User: What is the starting design, and how does it sit on its target?

Expert: The target is a minimal CRISPR polymerase domain-containing protein from Streptosporangiaceae, possibly just one domain of it: MAQLSHSAQVIYAYFDGDDVGPQLELRLLDNEIEEARTYSLSVSKALNRVREMLEAAGVSDVIACGGDDLIVSWPRGSISLKTINEIAADFHRLSGRTMSVGIGRSPREAAENLHRAKLMGKNQVVLPVEAAE

The starting design is a 75-residue minibinder: MSEEAKKKLERFKQLVKDVENSEGEEKKKYLKEIKKLYYEVMKKAAEGGKDERELLKELNVVIASNEVIEHHFFN

Predicted starting complex, target first:
Amino acid sequence: MAQLSHSAQVIYAYFDGDDVGPQLELRLLDNEIEEARTYSLSVSKALNRVREMLEAAGVSDVIACGGDDLIVSWPRGSISLKTINEIAADFHRLSGRTMSVGIGRSPREAAENLHRAKLMGKNQVVLPVEAAE
Amino acid sequence: MSEEAKKKLERFKQLVKDVENSEGEEKKKYLKEIKKLYYEVMKKAAEGGKDERELLKELNVVIASNEVIEHHFFN
Repeated sequence: MAQLSHSAQVIYAYFDGDDVGPQLELRLLDNEIEEARTYSLSVSKALNRVREMLEAAGVSDVIACGGDDLIVSWPRGSISLKTINEIAADFHRLSGRTMSVGIGRSPREAAENLHRAKLMGKNQVVLPVEAAE
Repeated sequence: MSEEAKKKLERFKQLVKDVENSEGEEKKKYLKEIKKLYYEVMKKAAEGGKDERELLKELNVVIASNEVIEHHFFN
């Protein structure tokens, strides 16, 4: 409980749907307008579900919400990694897309870790870690 | 996943047990080893290591199932 009590009392997370835009684009390139419409609605519904689960789990602040991403913060200890994994699974179930998540002790660290998740193959949560000695 | 990666996963799981079964300076030693192993895997996964990318996901599963370890990582 008393770890880094002066600097690590708030956890930041950056949730981002994987390839959401490109998958809409593919449907449009194939002239599949109804499929594109259905897909777009499914992504919107999925992101709403993510926000609902985060709010129910104890999110203290929704910092930003885009069409396929969400930046939030919570008091340390409020939201478990298990819950984060369940949220990503629900997004996948509803939209068909996986989700990448960056976790950090600052907004910058969360954004950097999301970038790492994307570079490492997407569909994963990247945790804040200290450099090894 | 390769046999080398599987050995690292088993070592990680054993370190988690060692943390749970130790106290004081011994526990701090095991926690440092856990973070070191995790960081090494993460670095290699970022460099394009396919086995390490799979391994990292498995390490996260272990962390998600252990509140004590999760606390020492971030939460």

All structures and binding changes here come from a computational model, not from measurement.

The binder's second helix lies against the target's C-terminal loop around Val129. Its third helix spans the target's Met120, Gln124, Val125 and Leu81. Its fourth helix and short tail follow the target's loop from Arg76 to Ser80, with binder Phe74 reaching target Ile103 and Leu127.

User: Binder Tyr39, in the second helix, rests against target Val129, Glu130, Ala131 and Ala132. Can Tyr39→Phe be regarded as beneficial?

Expert: No, it is predicted to be highly detrimental, and the model finds no reliable binding pose. Only a hydroxyl is removed, so a polar tip may matter beside this loop.

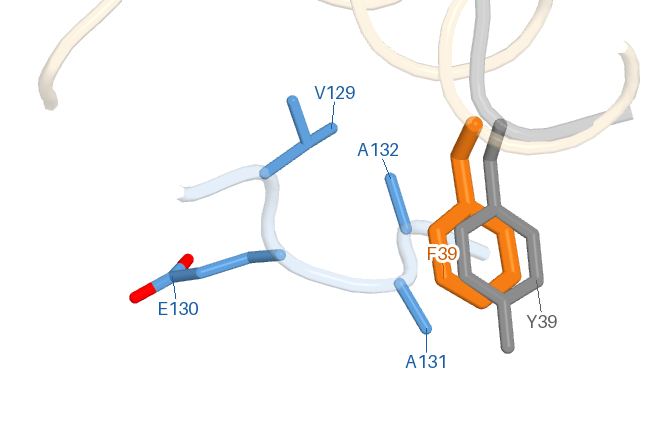
Tyr39→Phe beside target Val129 to Ala132, with the old side chain gray, the new one orange and the target's residues blue. Dashes in these pictures mark polar contacts in a single prediction; only those that persist from model to model count as bonds in the text.

User: Binder Glu70, in the fourth helix, touches target Ser80 and Leu81 and hydrogen-bonds to the latter's backbone. Does Glu70→Gln help or hurt?

Expert: It hurts badly in the prediction, leaving the pose uncertain. Glutamine has a similar shape but no charge, and a carboxylate may be the better partner for that backbone.

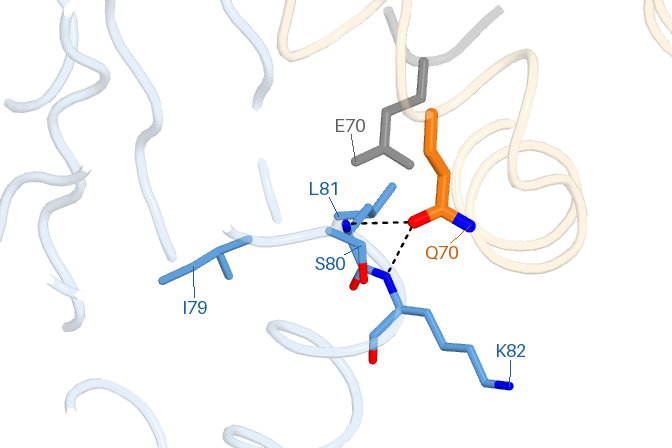
Glu70→Gln with target Ile79, Ser80, Leu81 and Lys82.

User: The backbone of neighboring His71 hydrogen-bonds to target Arg76. Were the binder to carry His71→Tyr, how would it fare?

Expert: Likely worse than the starting design, with no dependable pose. Tyrosine could make the same backbone bond, so that contact doesn't explain the loss.

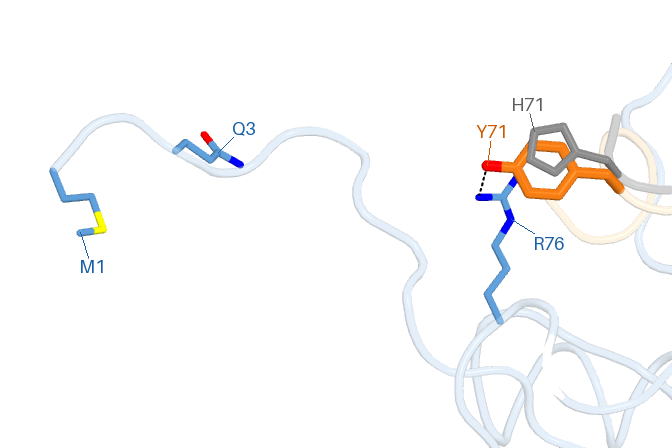
His71→Tyr with target Met1, Gln3 and Arg76.

User: Binder His72, in the same helix, has no stable contact with the target. Is His72→Tyr beneficial?

Expert: No, the prediction is much worse, and the binder cannot be placed with confidence. The contacts offer no reason, but a residue that seems idle is evidently not always free to change.

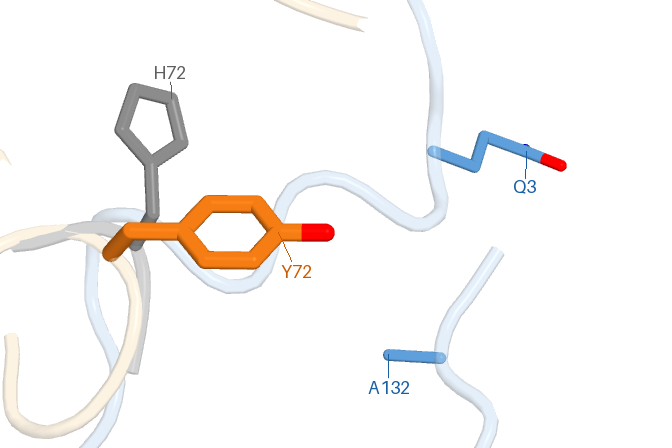
His72→Tyr with target Gln3 and Ala132.

User: Binder Tyr39 lies along the target's C-terminal loop, and Arg53, in the third helix, leans on target Met120. Does Tyr39→His/Arg53→Lys help or hurt?

Expert: The pair is predicted to hurt, and no trustworthy pose emerges. Both side chains get smaller and might cover the target less well, but their effects cannot be separated.

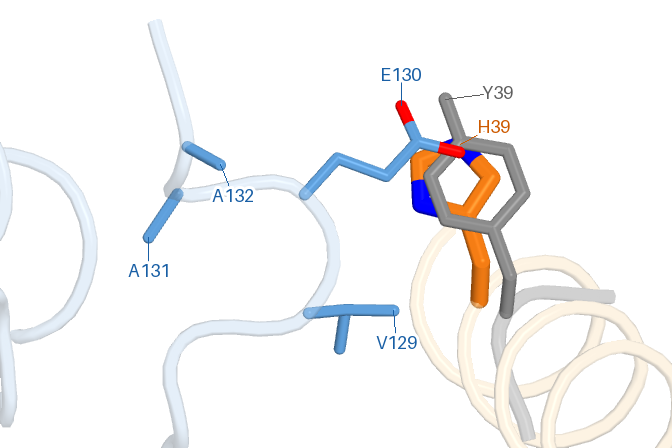
Tyr39→His with target Val129 to Ala132.

User: In the binder's tail, Phe74 nestles against target Ile103, Leu127 and Pro128, its backbone bonded to Arg76. With Tyr39 again changed beside the C-terminal loop, how would Tyr39→Lys/Phe74→Met fare?

Expert: Likely worse than the starting design. Lys39 touches target Val129 and forms a salt bridge with Glu130. Met74 reaches target Leu81 and Leu127 but gives up Ile103, Pro128 and the Arg76 bond, while binder Asn75 loses bonds to target Trp74 and Gly77. The loosened tail may outweigh the new charge pair.

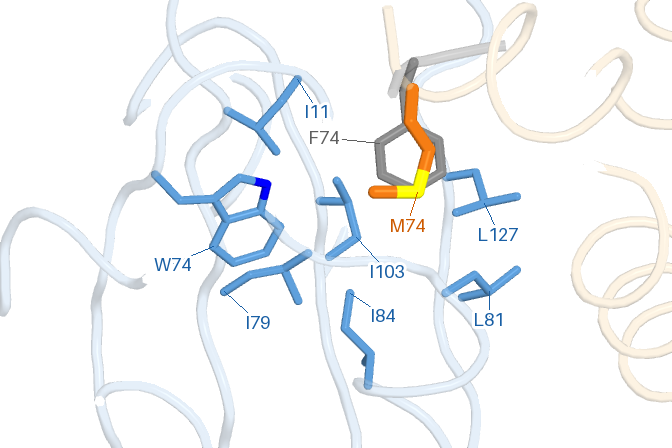
Phe74→Met among target Ile11, Trp74, Ile79, Leu81, Ile84, Ile103 and Leu127.

User: Binder Tyr39 and Phe73, the latter in the fourth helix, both touch target Val129. Can Tyr39→Arg/Phe73→Gln be considered beneficial?

Expert: No, it is expected to be strongly detrimental, with the pose left unresolved. Removing both rings may strip Val129 of its greasy cover, though neither swap can be blamed alone.

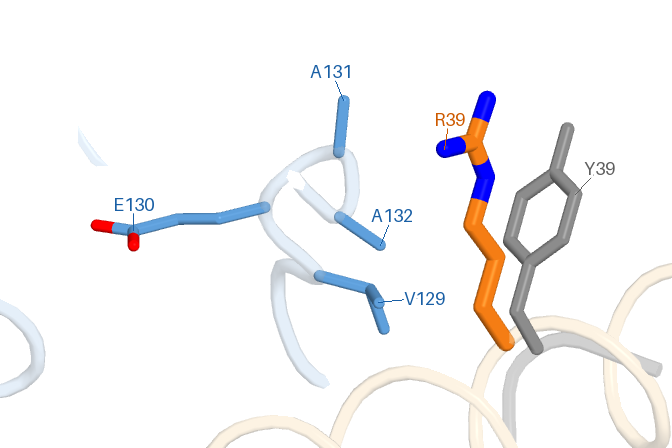
Tyr39→Arg with target Val129 to Ala132.

User: Does Tyr39→Lys alone, replacing the ring along target Val129 to Ala132, help or hurt?

Expert: It helps greatly in the prediction, making this the best design so far. Lys39 stays against target Val129 and pairs with Glu130. Binder Tyr38 gains target Leu127 and binder Lys57 bonds to the backbone of target Asn123, though Phe73 leaves Val129.

Lysine's carbon chain and charged tip plausibly suit a valine next to a glutamate. Charge is no guarantee, since the arginine candidate fared poorly, albeit with another swap. This result also points to Met74 as the liability in the earlier lysine pair.

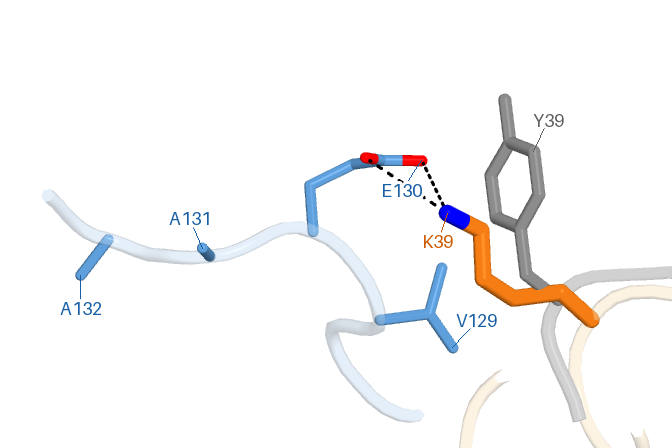
Tyr39→Lys with target Val129 to Ala132.

User: With Lys39 carried forward, binder Phe74 sits among target Ile11, Ile103, Leu127 and Pro128 and bonds to Arg76. How would Phe74→Val fare?

Expert: Likely far worse than the best design so far. Val74 touches only target Arg105 and Pro128, and binder Asn75 loses a bond to target Gly77. Valine is probably too short to fill the hydrophobic pocket.

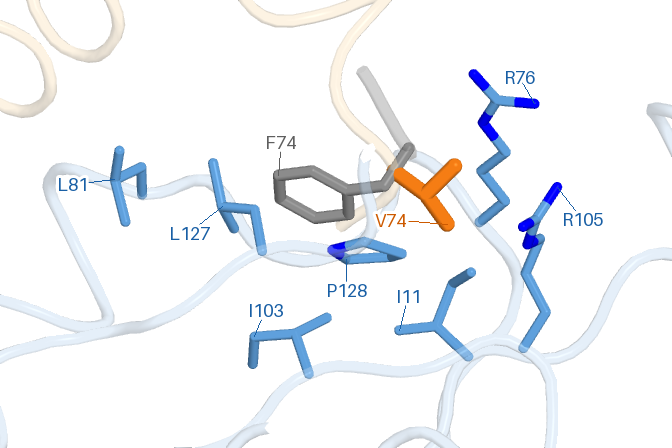
Phe74→Val with target Ile11, Arg76, Leu81, Ile103, Arg105, Leu127 and Pro128.

User: Next to Phe74 in that pocket, binder Asn75 hydrogen-bonds to target Trp74 and the backbone of Gly77 and Ile79. Is Phe74→Tyr/Asn75→Trp beneficial?

Expert: No, a large loss is predicted. Tyr74 lies outside the pocket, against target Gln9, Arg105, Pro128 and Glu130. Trp75 meets target Leu81 and Leu127, but of its bonds only the backbone link to Gly77 survives. Binder Lys39 also loses its salt bridge, while Lys35 pairs with target Glu130. The hydroxyl may resist burial, or the tryptophan may displace its neighbor.

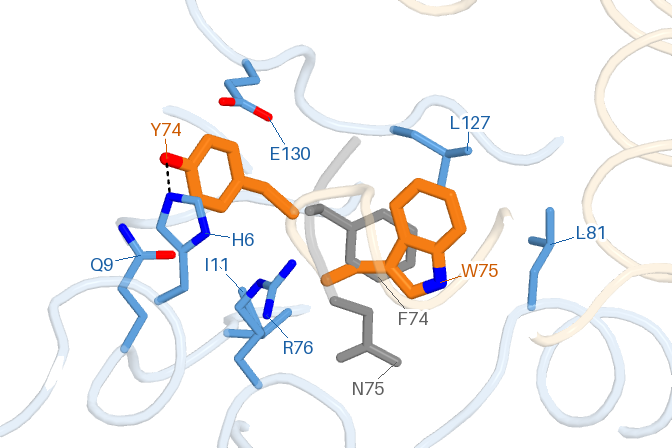
Phe74→Tyr/Asn75→Trp with target His6, Gln9, Ile11, Arg76, Leu81, Leu127 and Glu130.

User: Binder Ala45, in the second helix, just grazes target Met120, while Glu70 holds Ser80 and Leu81. Does Ala45→Leu/Glu70→Leu help or hurt?

Expert: It is predicted to hurt severely, with no convincing pose. Leucine cannot make Glu70's side-chain hydrogen bond, which fits the glutamine result, but the added bulk at 45 could also contribute.

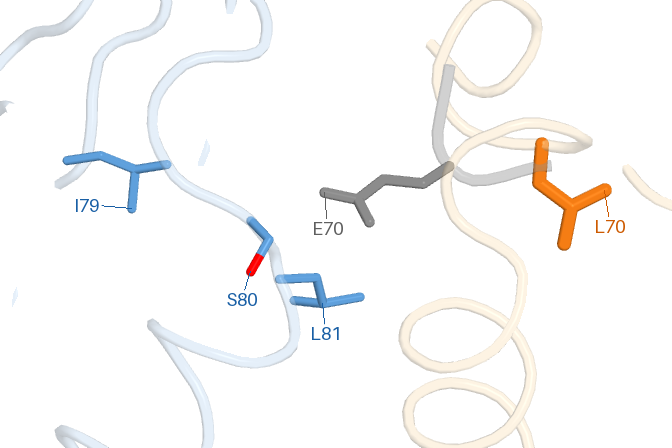
Glu70→Leu, laid onto the earlier design's pose, with target Ile79, Ser80 and Leu81.

User: Binder Ala46, in the second helix, touches target Met120, and Leu59, in the third, makes no lasting target contact. Were the binder to carry Ala46→Leu/Leu59→Phe, how would it fare?

Expert: Likely better, so both swaps join Lys39 in the best design so far. Leu46 spreads across Arg116, Leu119 and Met120 on a target helix, while Phe59 stays clear of the target. Binder Ala45 settles onto target Met120 and Phe74 adds Leu81, though Tyr38 loses Leu127. Broader hydrophobic cover is a plausible reason, but Phe59 might help from within the binder, and neither is tested alone.

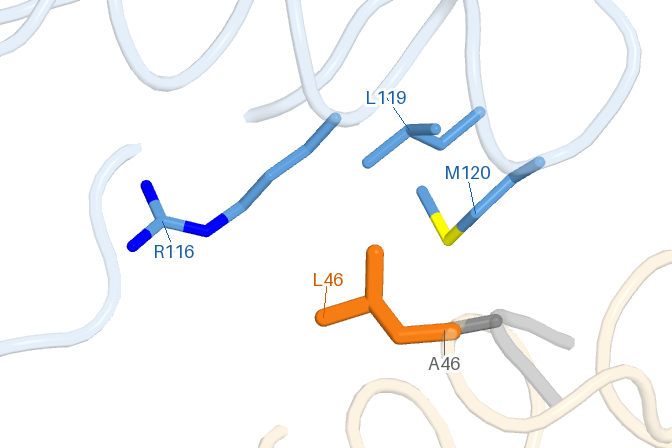
Ala46→Leu with target Arg116, Leu119 and Met120.

User: Binder Ala45 now rests on target Met120. Can Ala45→Leu by itself be regarded as beneficial?

Expert: No, it is predicted to be very detrimental. Leu45 still touches Met120, but binder Leu46 loses target Arg116, and binder Arg53 lets go of target Leu119 and Met120, bonding to Gln124 instead. The larger side chain probably crowds its neighbors off that helix.

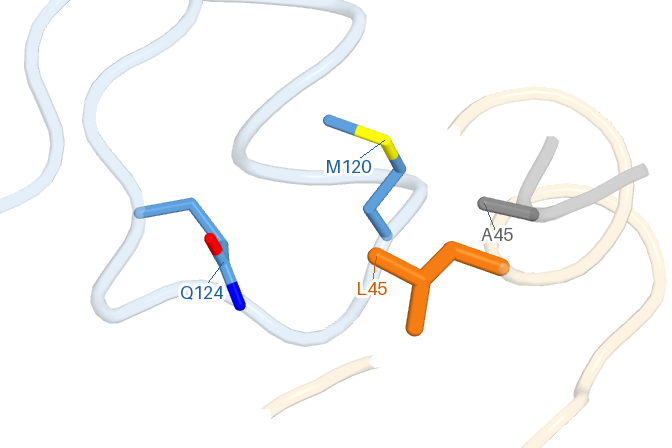
Ala45→Leu with target Met120 and Gln124.

User: Binder Asn75 hydrogen-bonds to the backbone of target Gly77 and Ile79. Does Asn75→Val help or hurt?

Expert: It hurts, according to the model. Val75 keeps the backbone link to Gly77 and touches target Ser80, but the side-chain bonds vanish and binder Phe74 slips off target Ile103. Like tryptophan, valine lacks the small amide that seems to pin the tail to this loop.

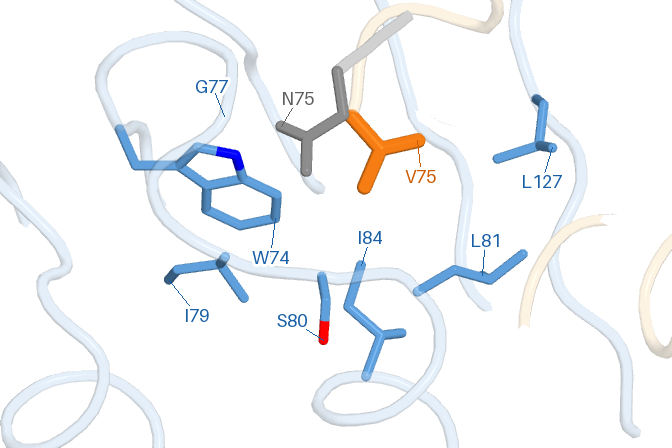
Asn75→Val with target Trp74, Gly77, Ile79, Ser80, Leu81, Ile84 and Leu127.

User: Binder Leu46 covers target Arg116, Leu119 and Met120, and Phe74 fills the pocket around target Ile103. How would Leu46→Pro/Phe74→Met fare?

Expert: Likely much worse than the best design so far. Pro46 only brushes Arg116 and Leu119, and Met74 retains just Ile103. Binder Lys35 also comes near the like-charged target Arg105. Proline tends to disrupt helices and methionine already looked unfavorable here, so both may contribute.

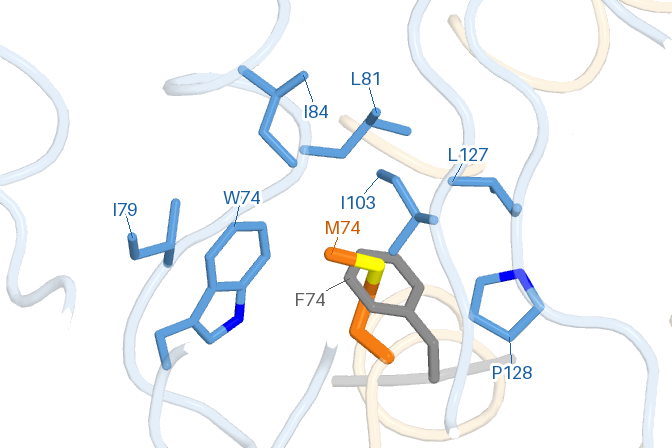
Phe74→Met with target Trp74, Ile79, Leu81, Ile84, Ile103, Leu127 and Pro128.

User: Binder Tyr38, in the second helix, lies against target Val129. Is Tyr38→Phe beneficial?

Expert: No, it is predicted to be detrimental. Phe38 keeps that contact and binder Asn60 gains a bond to target Asn85, but binder Lys35 and Met42 leave target Val129, and Phe73 leaves Leu127. The hydroxyl had no evident target partner, so its role is unclear.

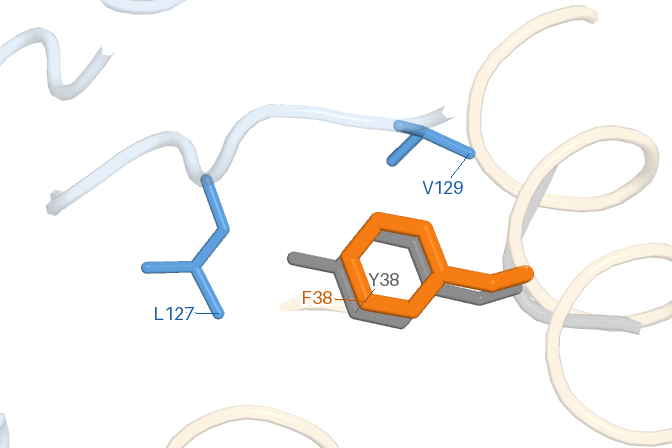
Tyr38→Phe with target Leu127 and Val129.

User: Which design comes out best overall?

Expert: The one carrying Tyr39→Lys/Ala46→Leu/Leu59→Phe, which is predicted to bind far better than the start, with a confidently modelled interface: MSEEAKKKLERFKQLVKDVENSEGEEKKKYLKEIKKLYKEVMKKALEGGKDERELLKEFNVVIASNEVIEHHFFN

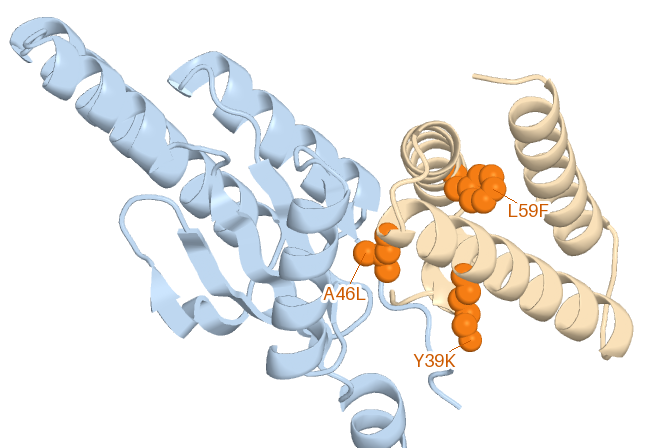
The whole final complex, with the target pale blue, the binder pale orange and the side chains that differ from the start as orange spheres.

User: What does this target want from a binder?

Expert: The predictions favor a tail anchored by phenylalanine at binder position 74, among target Ile11, Leu81, Ile103, Leu127 and Pro128. Around it, they favor Glu70 and Asn75, whose polar side chains bond to the target's backbone from Gly77 to Leu81.

Beside target Val129, they favor Tyr38 and Lys39 on the binder. The lysine's salt bridge to target Glu130 is absent from the final model, so it may not be the whole benefit. Against the target helix bearing Met120, they favor a small Ala45 next to a larger hydrophobic Leu46, the latter supported only together with Phe59. The binder's Arg53, Lys57 and Asn60 add hydrogen bonds to the target's backbone.

The predictions argue against replacing Phe74, putting neutral residues at 70 or hydrophobic ones at 75, adding bulk at 45, and placing tyrosine at 71 or 72 or phenylalanine at 38 or 39. Proline at 46 is also suspect, though it appears only alongside another swap.